# Designing a minibinder against Cuniculiplasma elongation factor 1-beta

This site on elongation factor 1-beta from Cuniculiplasma poses a mixed chemical problem. Hydrophobic side chains on its strands and a loop phenylalanine share the surface with acidic residues, a glutamine and an arginine. A binder has to cover the greasy parts without leaving the polar groups stripped of water and unpaired.

Target sequence: MADVAITFSVLPEESDSDLNQMSEKIKGSLKDQCRISNLEIKEIAFGLKKISLEVVVRDDEGQQDKIEEILRGISGVGQVDAEDMSLV

Starting minibinder, 63 residues: PSEEERERRRIIREIRDLLRNRPMRSERLRQIILNIIDREVAKGPPDIEELRKLLNFVKMIVQ

Backbone model:
């Protein structure tokens, strides 16, 4: 089976959250679960920001759900959405 | 009112309608976005390109 790249939007629960700290928590929580191919802090609008996270996993069932559950369990994370999925 | 002002009002209305009428995982995020709109409107007409970006984002996160 091919690998799959999944892009997530990770939004803080508070608008003044430290997104650099959250980025480090994400890296730590995913360390043994998947490869992070990209992590960027992006501006949305009017000063609202998000973390754009791209991971690479085996195309096995339940991988997206597993990663989402880990991300939602990180303190300070408000919302997690999978935006895109593509074979690599 | 100008075409730009009509479009601005339409985008604001659409964002508010989506946030009011659609479920989201985060009630906190819903309030953050609604507060941002209220704040920006209070300062004067919000930048229309920023409104378009916000609308696209809201469409992505509502269910």
């Amino acid at each position: 089976m091919a690998d799959v790249a999944i892009t997530f939007s990770v939004l803080p629960e508070e608008s003044d959250s430290d997104l650099n700290q959250m980025s480090e928590k994400i890296k730590g929580s995913l360390k043994d679960q998947c490869r992070i191919s990209n992590l960027e802090i992006k501006e949305i609008a009017f000063g609202l920001k998000k973390i754009s996270l791209e991971v690479v996993v085996r195309d096995d069932e339940g991988q997206q759900d597993k990663i989402e559950e880990i991300l939602r369990g990180i303190s300070g994370v408000g919302q997690v959405d999978a935006e895109d999925m593509s074979l690599v | 009112p100008s075409e730009e002002e009509r479009e601005r009002r339409r985008i604001i209305r659409e964002i508010r309608d989506l946030l009011r009428n659609r479920p989201m995982r985060s009630e906190r995020l819903r309030q953050i976005i609604l507060n941002i709109i209220d704040r920006e409107v209070a300062k004067g007409p919000p930048d229309i390109e920023e409104l378009r970006k916000l609308l696209n984002f809201v469409k992505m996160i509502v269910q």

All structures and binding outcomes here were predicted by computer rather than measured.

At the start, binder helices 2 and 3 and the loop between them surrounded target F46. Binder L29 and F57 covered target L11, while binder R25, in the loop before helix 2, lay against target R72 and Q79. Each variant was built on the best design so far and compared with it.

## The hydrophobic strands and the phenylalanine loop

L29G with F57I rendered the binder less potent in the prediction. In helix 2, glycine gave up the leucine's packing against target L11 and Q79. In helix 3, isoleucine kept target I44 but no longer reached L11 or L48. New contacts elsewhere, including a salt bridge from binder R28 to target E13, did not compensate. Uncovering hydrophobic surface was the likely cost, though neither substitution was tested alone.

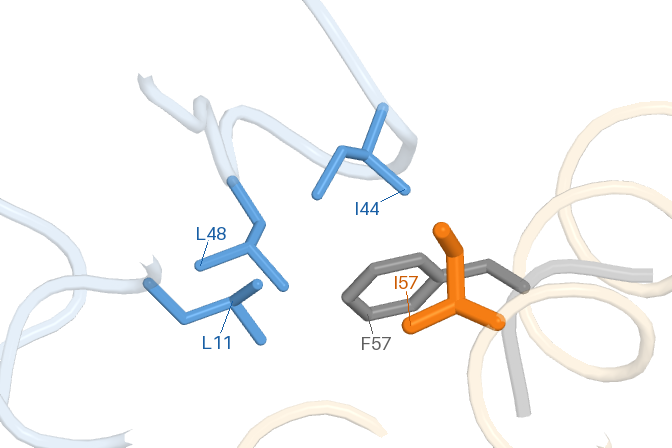
F57I, with the old side chain in gray, the new one in orange, and target L11, I44 and L48 in blue. Here and below, any dashes link polar atoms that lie close in one sampled model; the text follows the consensus of the predictions, so the two can differ.

My reading of the prediction was that R39A with L54Q weakened binding greatly. R39 in helix 2 had hydrogen-bonded to the backbone of target F46, and L54 in helix 3 had packed against the same residue. The variant could not be placed reliably on the target, so its contacts were unknown. Alanine cannot make that side-chain bond and glutamine is a polar substitute for leucine, so either could have been responsible.

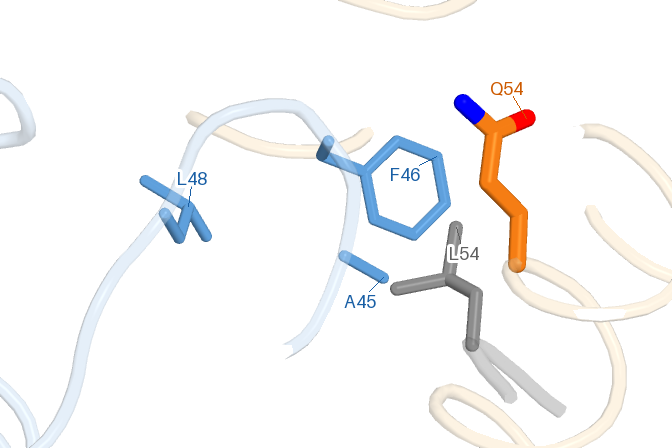
L54Q beside target A45, F46 and L48.

Once E50D was made, the binder was expected to grip about as tightly as the starting design. The shorter helix 3 side chain still touched target F46 but lost both the hydrogen bond to its backbone and the contact with target A45. Those interactions appeared dispensable.

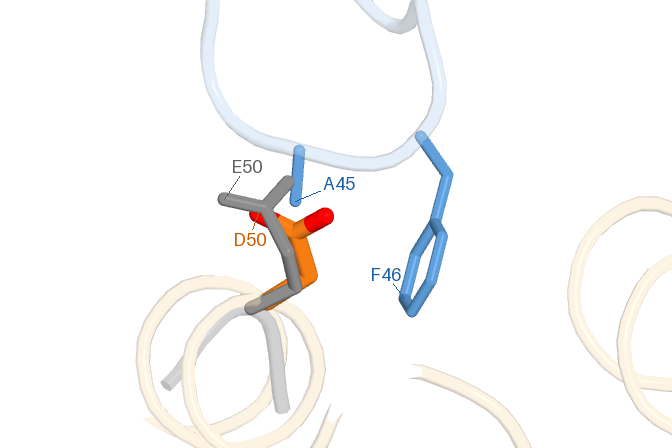
E50D beside target A45 and F46.

Variant P46W behaved as a compromised binder in the model. The binder's loop proline had rested against target F46, whereas tryptophan found no lasting contact. Binder R39 also lost its bond to the F46 backbone, and binder R25 its packing against target R72. Proline restricts the backbone, so it may have held the loop in a useful shape.

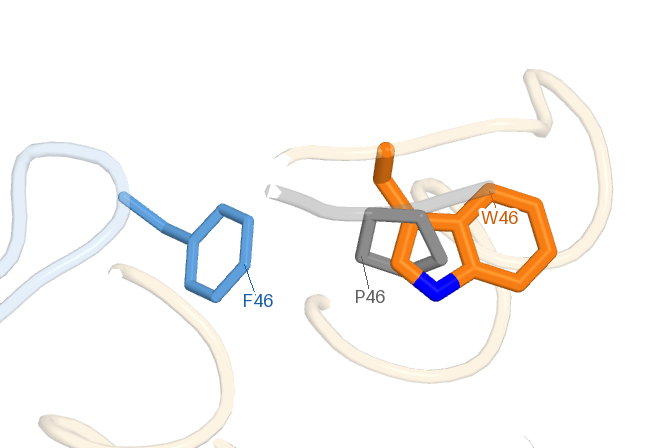
Binder substitution P46W with target F46.

## Along helix 3

I61L left the binder neither more nor less potent by prediction. The backbone of I61 had hydrogen-bonded to target Q79, while leucine only grazed target Q79 and D81. Elsewhere, binder R28 gained a salt bridge to target E13 and binder R25 stopped packing against target R72, so gains and losses may have cancelled.

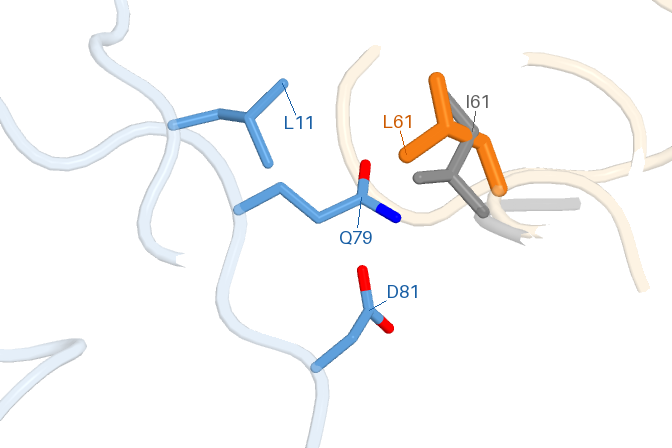
I61L with target L11, Q79 and D81.

I took M60L to leave predicted binding unchanged. Methionine and leucine both lay against target E83, suggesting that either medium-sized nonpolar side chain could cover the carbon portion of that glutamate.

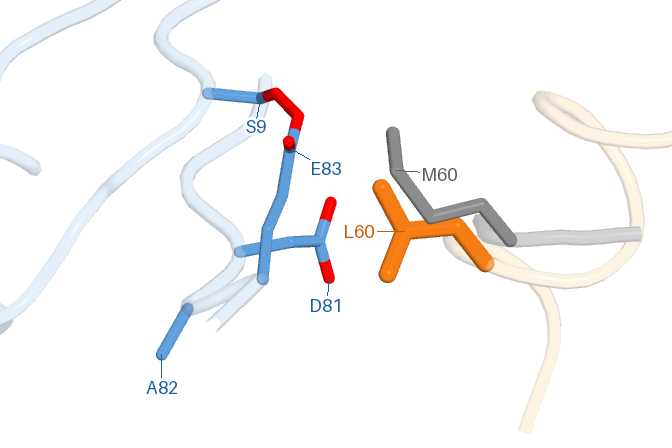
M60L with target S9, D81, A82 and E83.

With E50L and F57W in place, the modelled grip was looser than the starting design's. Leucine kept contact with target A45 and F46 but could not hydrogen-bond to the F46 backbone. Tryptophan touched target L11, I44 and L48, just as phenylalanine had. Since E50D had lost the same bond harmlessly, the contacts did not explain the drop. The bulkier ring or the loss of polarity at position 50 might have contributed.

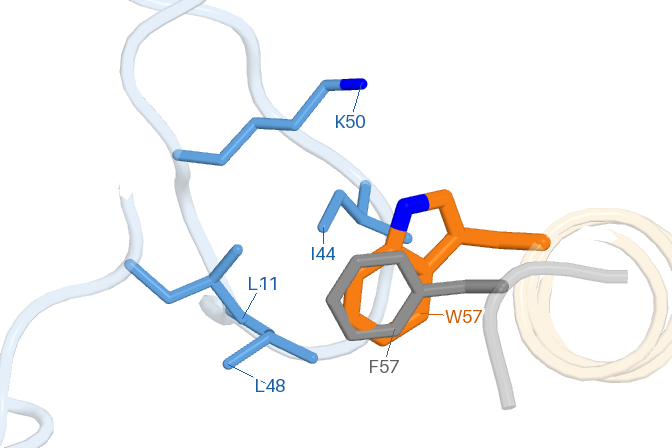
F57W among target L11, I44, L48 and K50.

Variant V62T came out as an improved binder in the calculation and replaced the starting design as the best so far. Neither valine nor threonine made steady contact with the target, but neighbouring binder I61 now packed against target D81. Exchanging a methyl for a hydroxyl may have helped indirectly, by changing how the end of helix 3 sat.

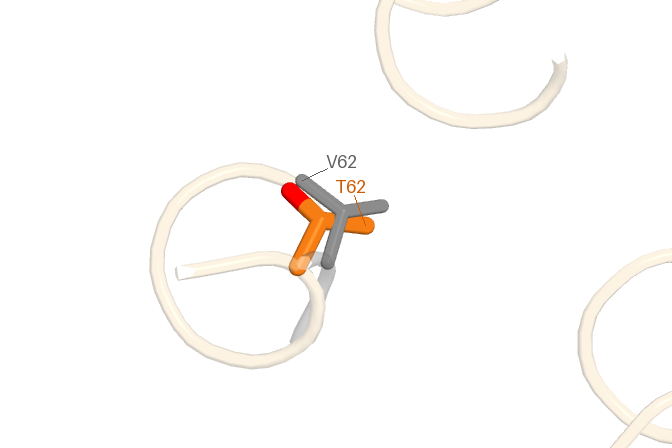
V62T, with no target residue near enough to draw.

## The loop before helix 2 and the interface rim

S26H with I32E made the V62T design less potent in the prediction. In the loop, histidine traded serine's backbone hydrogen bond to target Q79 for a bond to the target G78 backbone and packing against both residues. In helix 2, glutamate still touched target S15 but brought negative charge toward an acidic loop, a plausible penalty. Binder I36 and I61 also lost contact with target L48 and D81, respectively. The two substitutions' effects could not be separated.

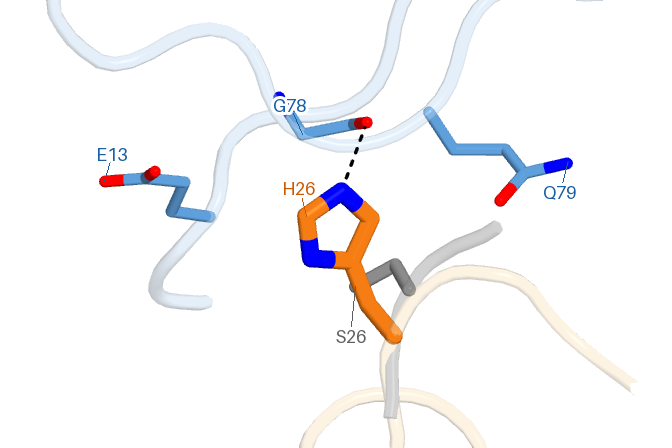
S26H with target E13, G78 and Q79.

As I read the model, K53N left binding where it was. Both lysine and asparagine merely brushed target I44 and A45 from helix 3, which suggested a tolerant rim position. A new contact between binder L54 and target A45 brought no evident benefit.

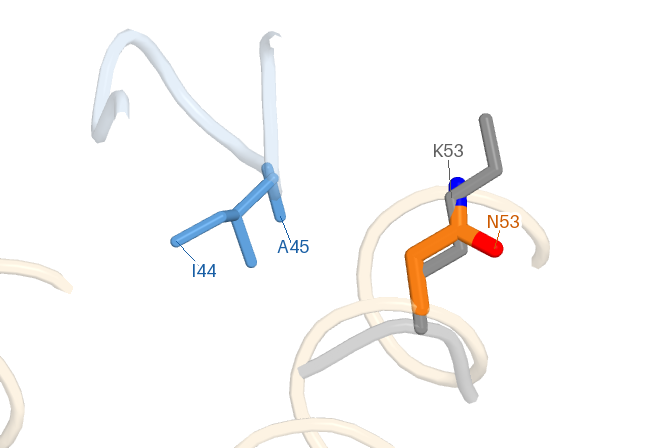
K53N near target I44 and A45.

After S26T, the binder was predicted to hold on more loosely than the best design so far. Threonine packed against target Q79 but lost serine's backbone hydrogen bond to it. Binder L54 gained target A45, while binder I61 again lost target D81. Both larger residues tried here gave up the Q79 bond, so this loop may need a small side chain to position its backbone.

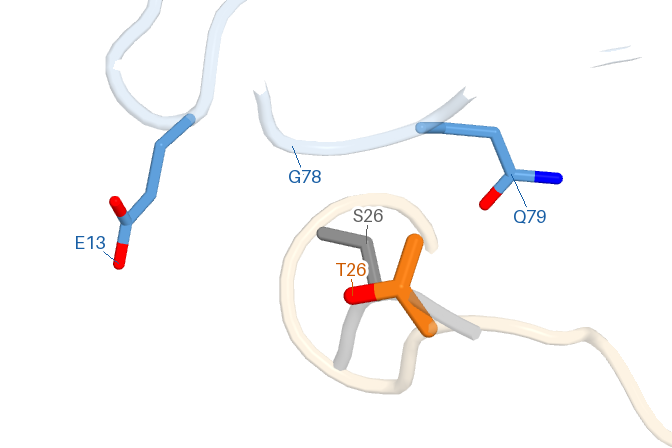
S26T with target E13, G78 and Q79.

## Helix 2 and the charged edges

The variant carrying L29V and L34F was modelled as an improved binder, and both substitutions were carried forward with V62T. Valine kept leucine's contacts with target L11 and Q79 and added G78, while binder I32 gained target E14. Position 34, also in helix 2, made no steady target contact before or after. The shorter valine may have let the helix settle closer, but an indirect effect of F34 was also possible.

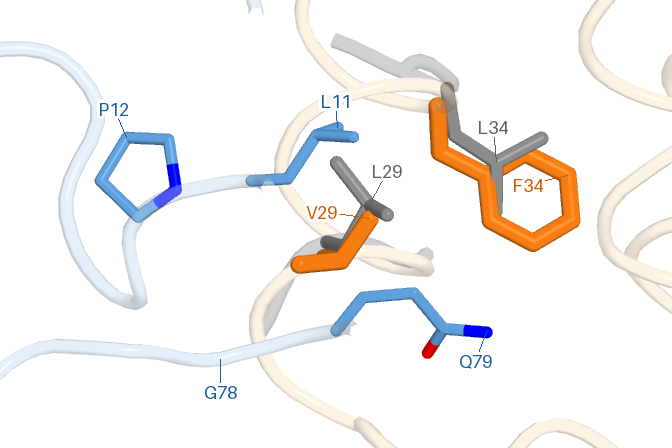
L29V and L34F with target L11, P12, G78 and Q79.

E50D, tried on this new background, rendered the binder no more and no less potent in the calculation. Aspartate kept target A45 and F46 and avoided glutamate's close approach to the like-charged target E43, but lost the bond to the F46 backbone. These effects were presumably small or offsetting.

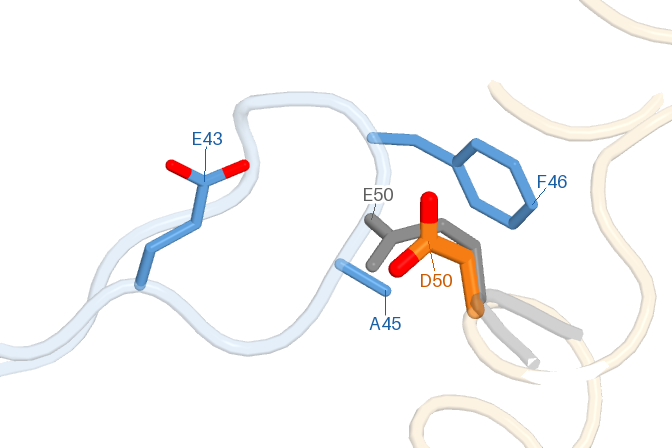
E50D with target E43, A45 and F46.

My reading was that R28K did not change predicted binding. Arginine in helix 2 had packed against target E13 and formed a salt bridge with target E14. Lysine did both and also paired with E13. Either cation seemed to suit this acidic loop, and an extra salt bridge often adds little where water competes.

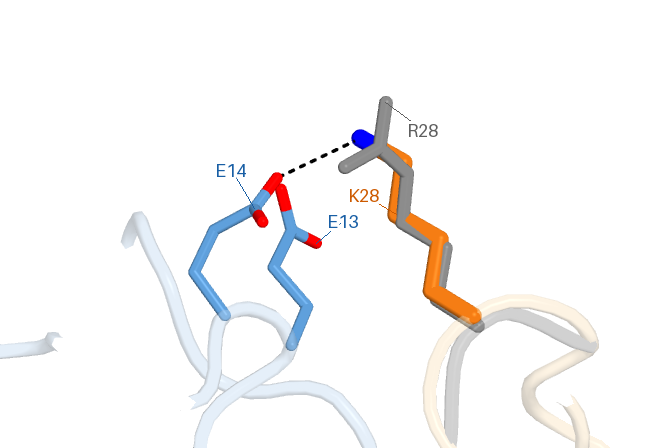
R28K facing target E13 and E14.

Once V29L and N35D were made, the computed grip was looser than that of the best design so far. Restoring leucine removed the contact with target G78, and position 35 in helix 2 had no steady target contact either way. Binder F57 gained target L48, while binder M60 lost target D81. This fitted a preference for valine at 29, although aspartate, a poor helix former, could also have hurt.

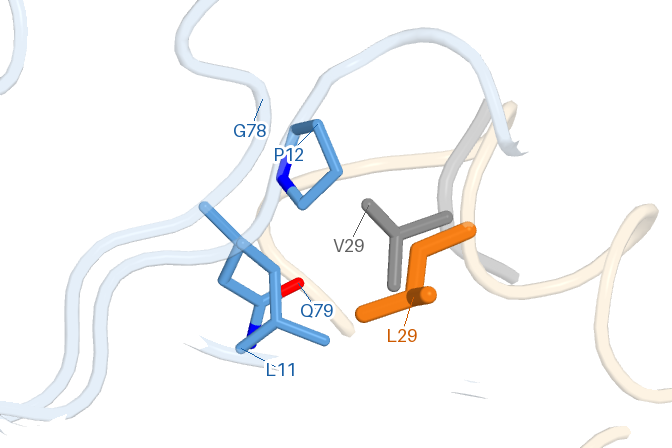
V29L with target L11, P12, G78 and Q79.

Variant E50Q behaved in the model as the equal of the best design so far. Glutamine preserved the packing against target A45 and F46 and the backbone hydrogen bond while removing the charge near target E43. That repulsion therefore seemed to cost little.

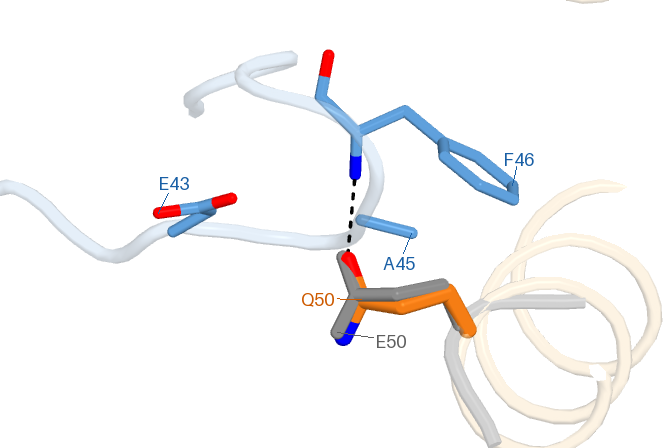
E50Q with target E43, A45 and F46.

R25Q rendered the binder more potent in the prediction and was kept. The loop arginine had lain against target R72, putting positive charges together. Glutamine hydrogen-bonded to target R72, D81 and the V80 backbone, packed against R72 and Q79, and bonded to Q79 through its own backbone. Binder R28 gained packing against target E14, though binder V29 lost target L11 and binder M60 lost target D81. Replacing a repelled charge with an amide that both donates and accepts hydrogen bonds probably outweighed those losses.

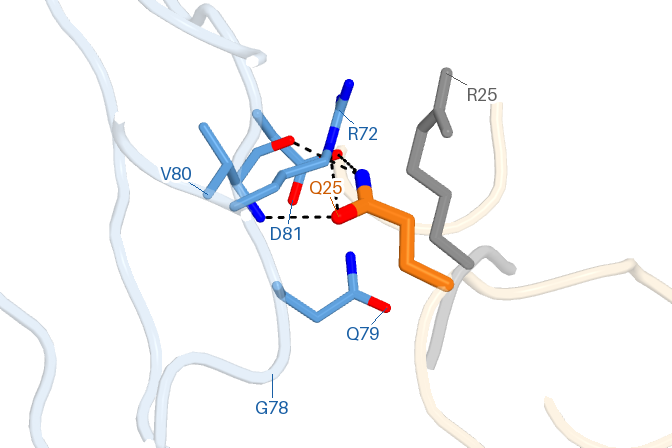
R25Q with target R72, G78, Q79, V80 and D81.

## The whole interface

The best design overall carried R25Q, L29V, L34F and V62T. It was predicted to bind far better than the start, with a confidently modelled interface.

Final sequence: PSEEERERRRIIREIRDLLRNRPMQSERVRQIIFNIIDREVAKGPPDIEELRKLLNFVKMITQ

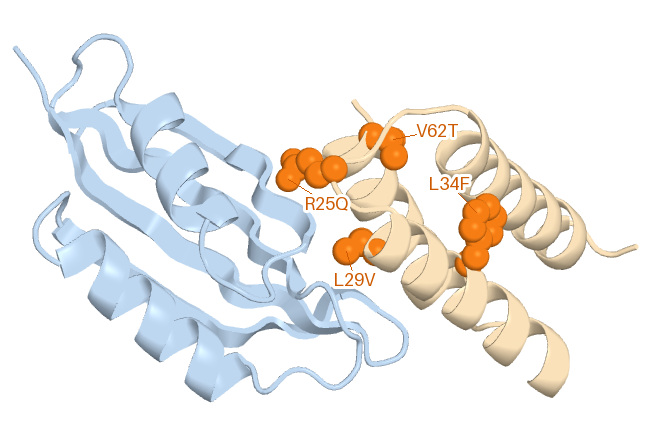
The final complex, with the target in pale blue, the binder in pale orange and the side chains that differ from the start as orange spheres.

The predictions favored a binder that enclosed target F46 with nonpolar I36, P46, L51 and L54, with binder R39 bonding to its backbone. They also favored keeping binder F57 over target L11 and I44. Along target R72 and G78 to D81, they preferred a neutral amide at binder position 25, a small serine at 26 and probably a compact valine at 29, introduced together with F34. Threonine at 62 helped, possibly by seating binder I61 against target D81.

Either arginine or lysine at binder position 28 suited the target's acidic loop, and positions 50, 53, 60 and 61 tolerated modest changes. The predictions argued against tryptophan at binder position 46 and threonine at 26. They also disfavored the paired substitutions that resized F57 or added an acid at 32 or 35, and above all the loss of R39 and L54 together.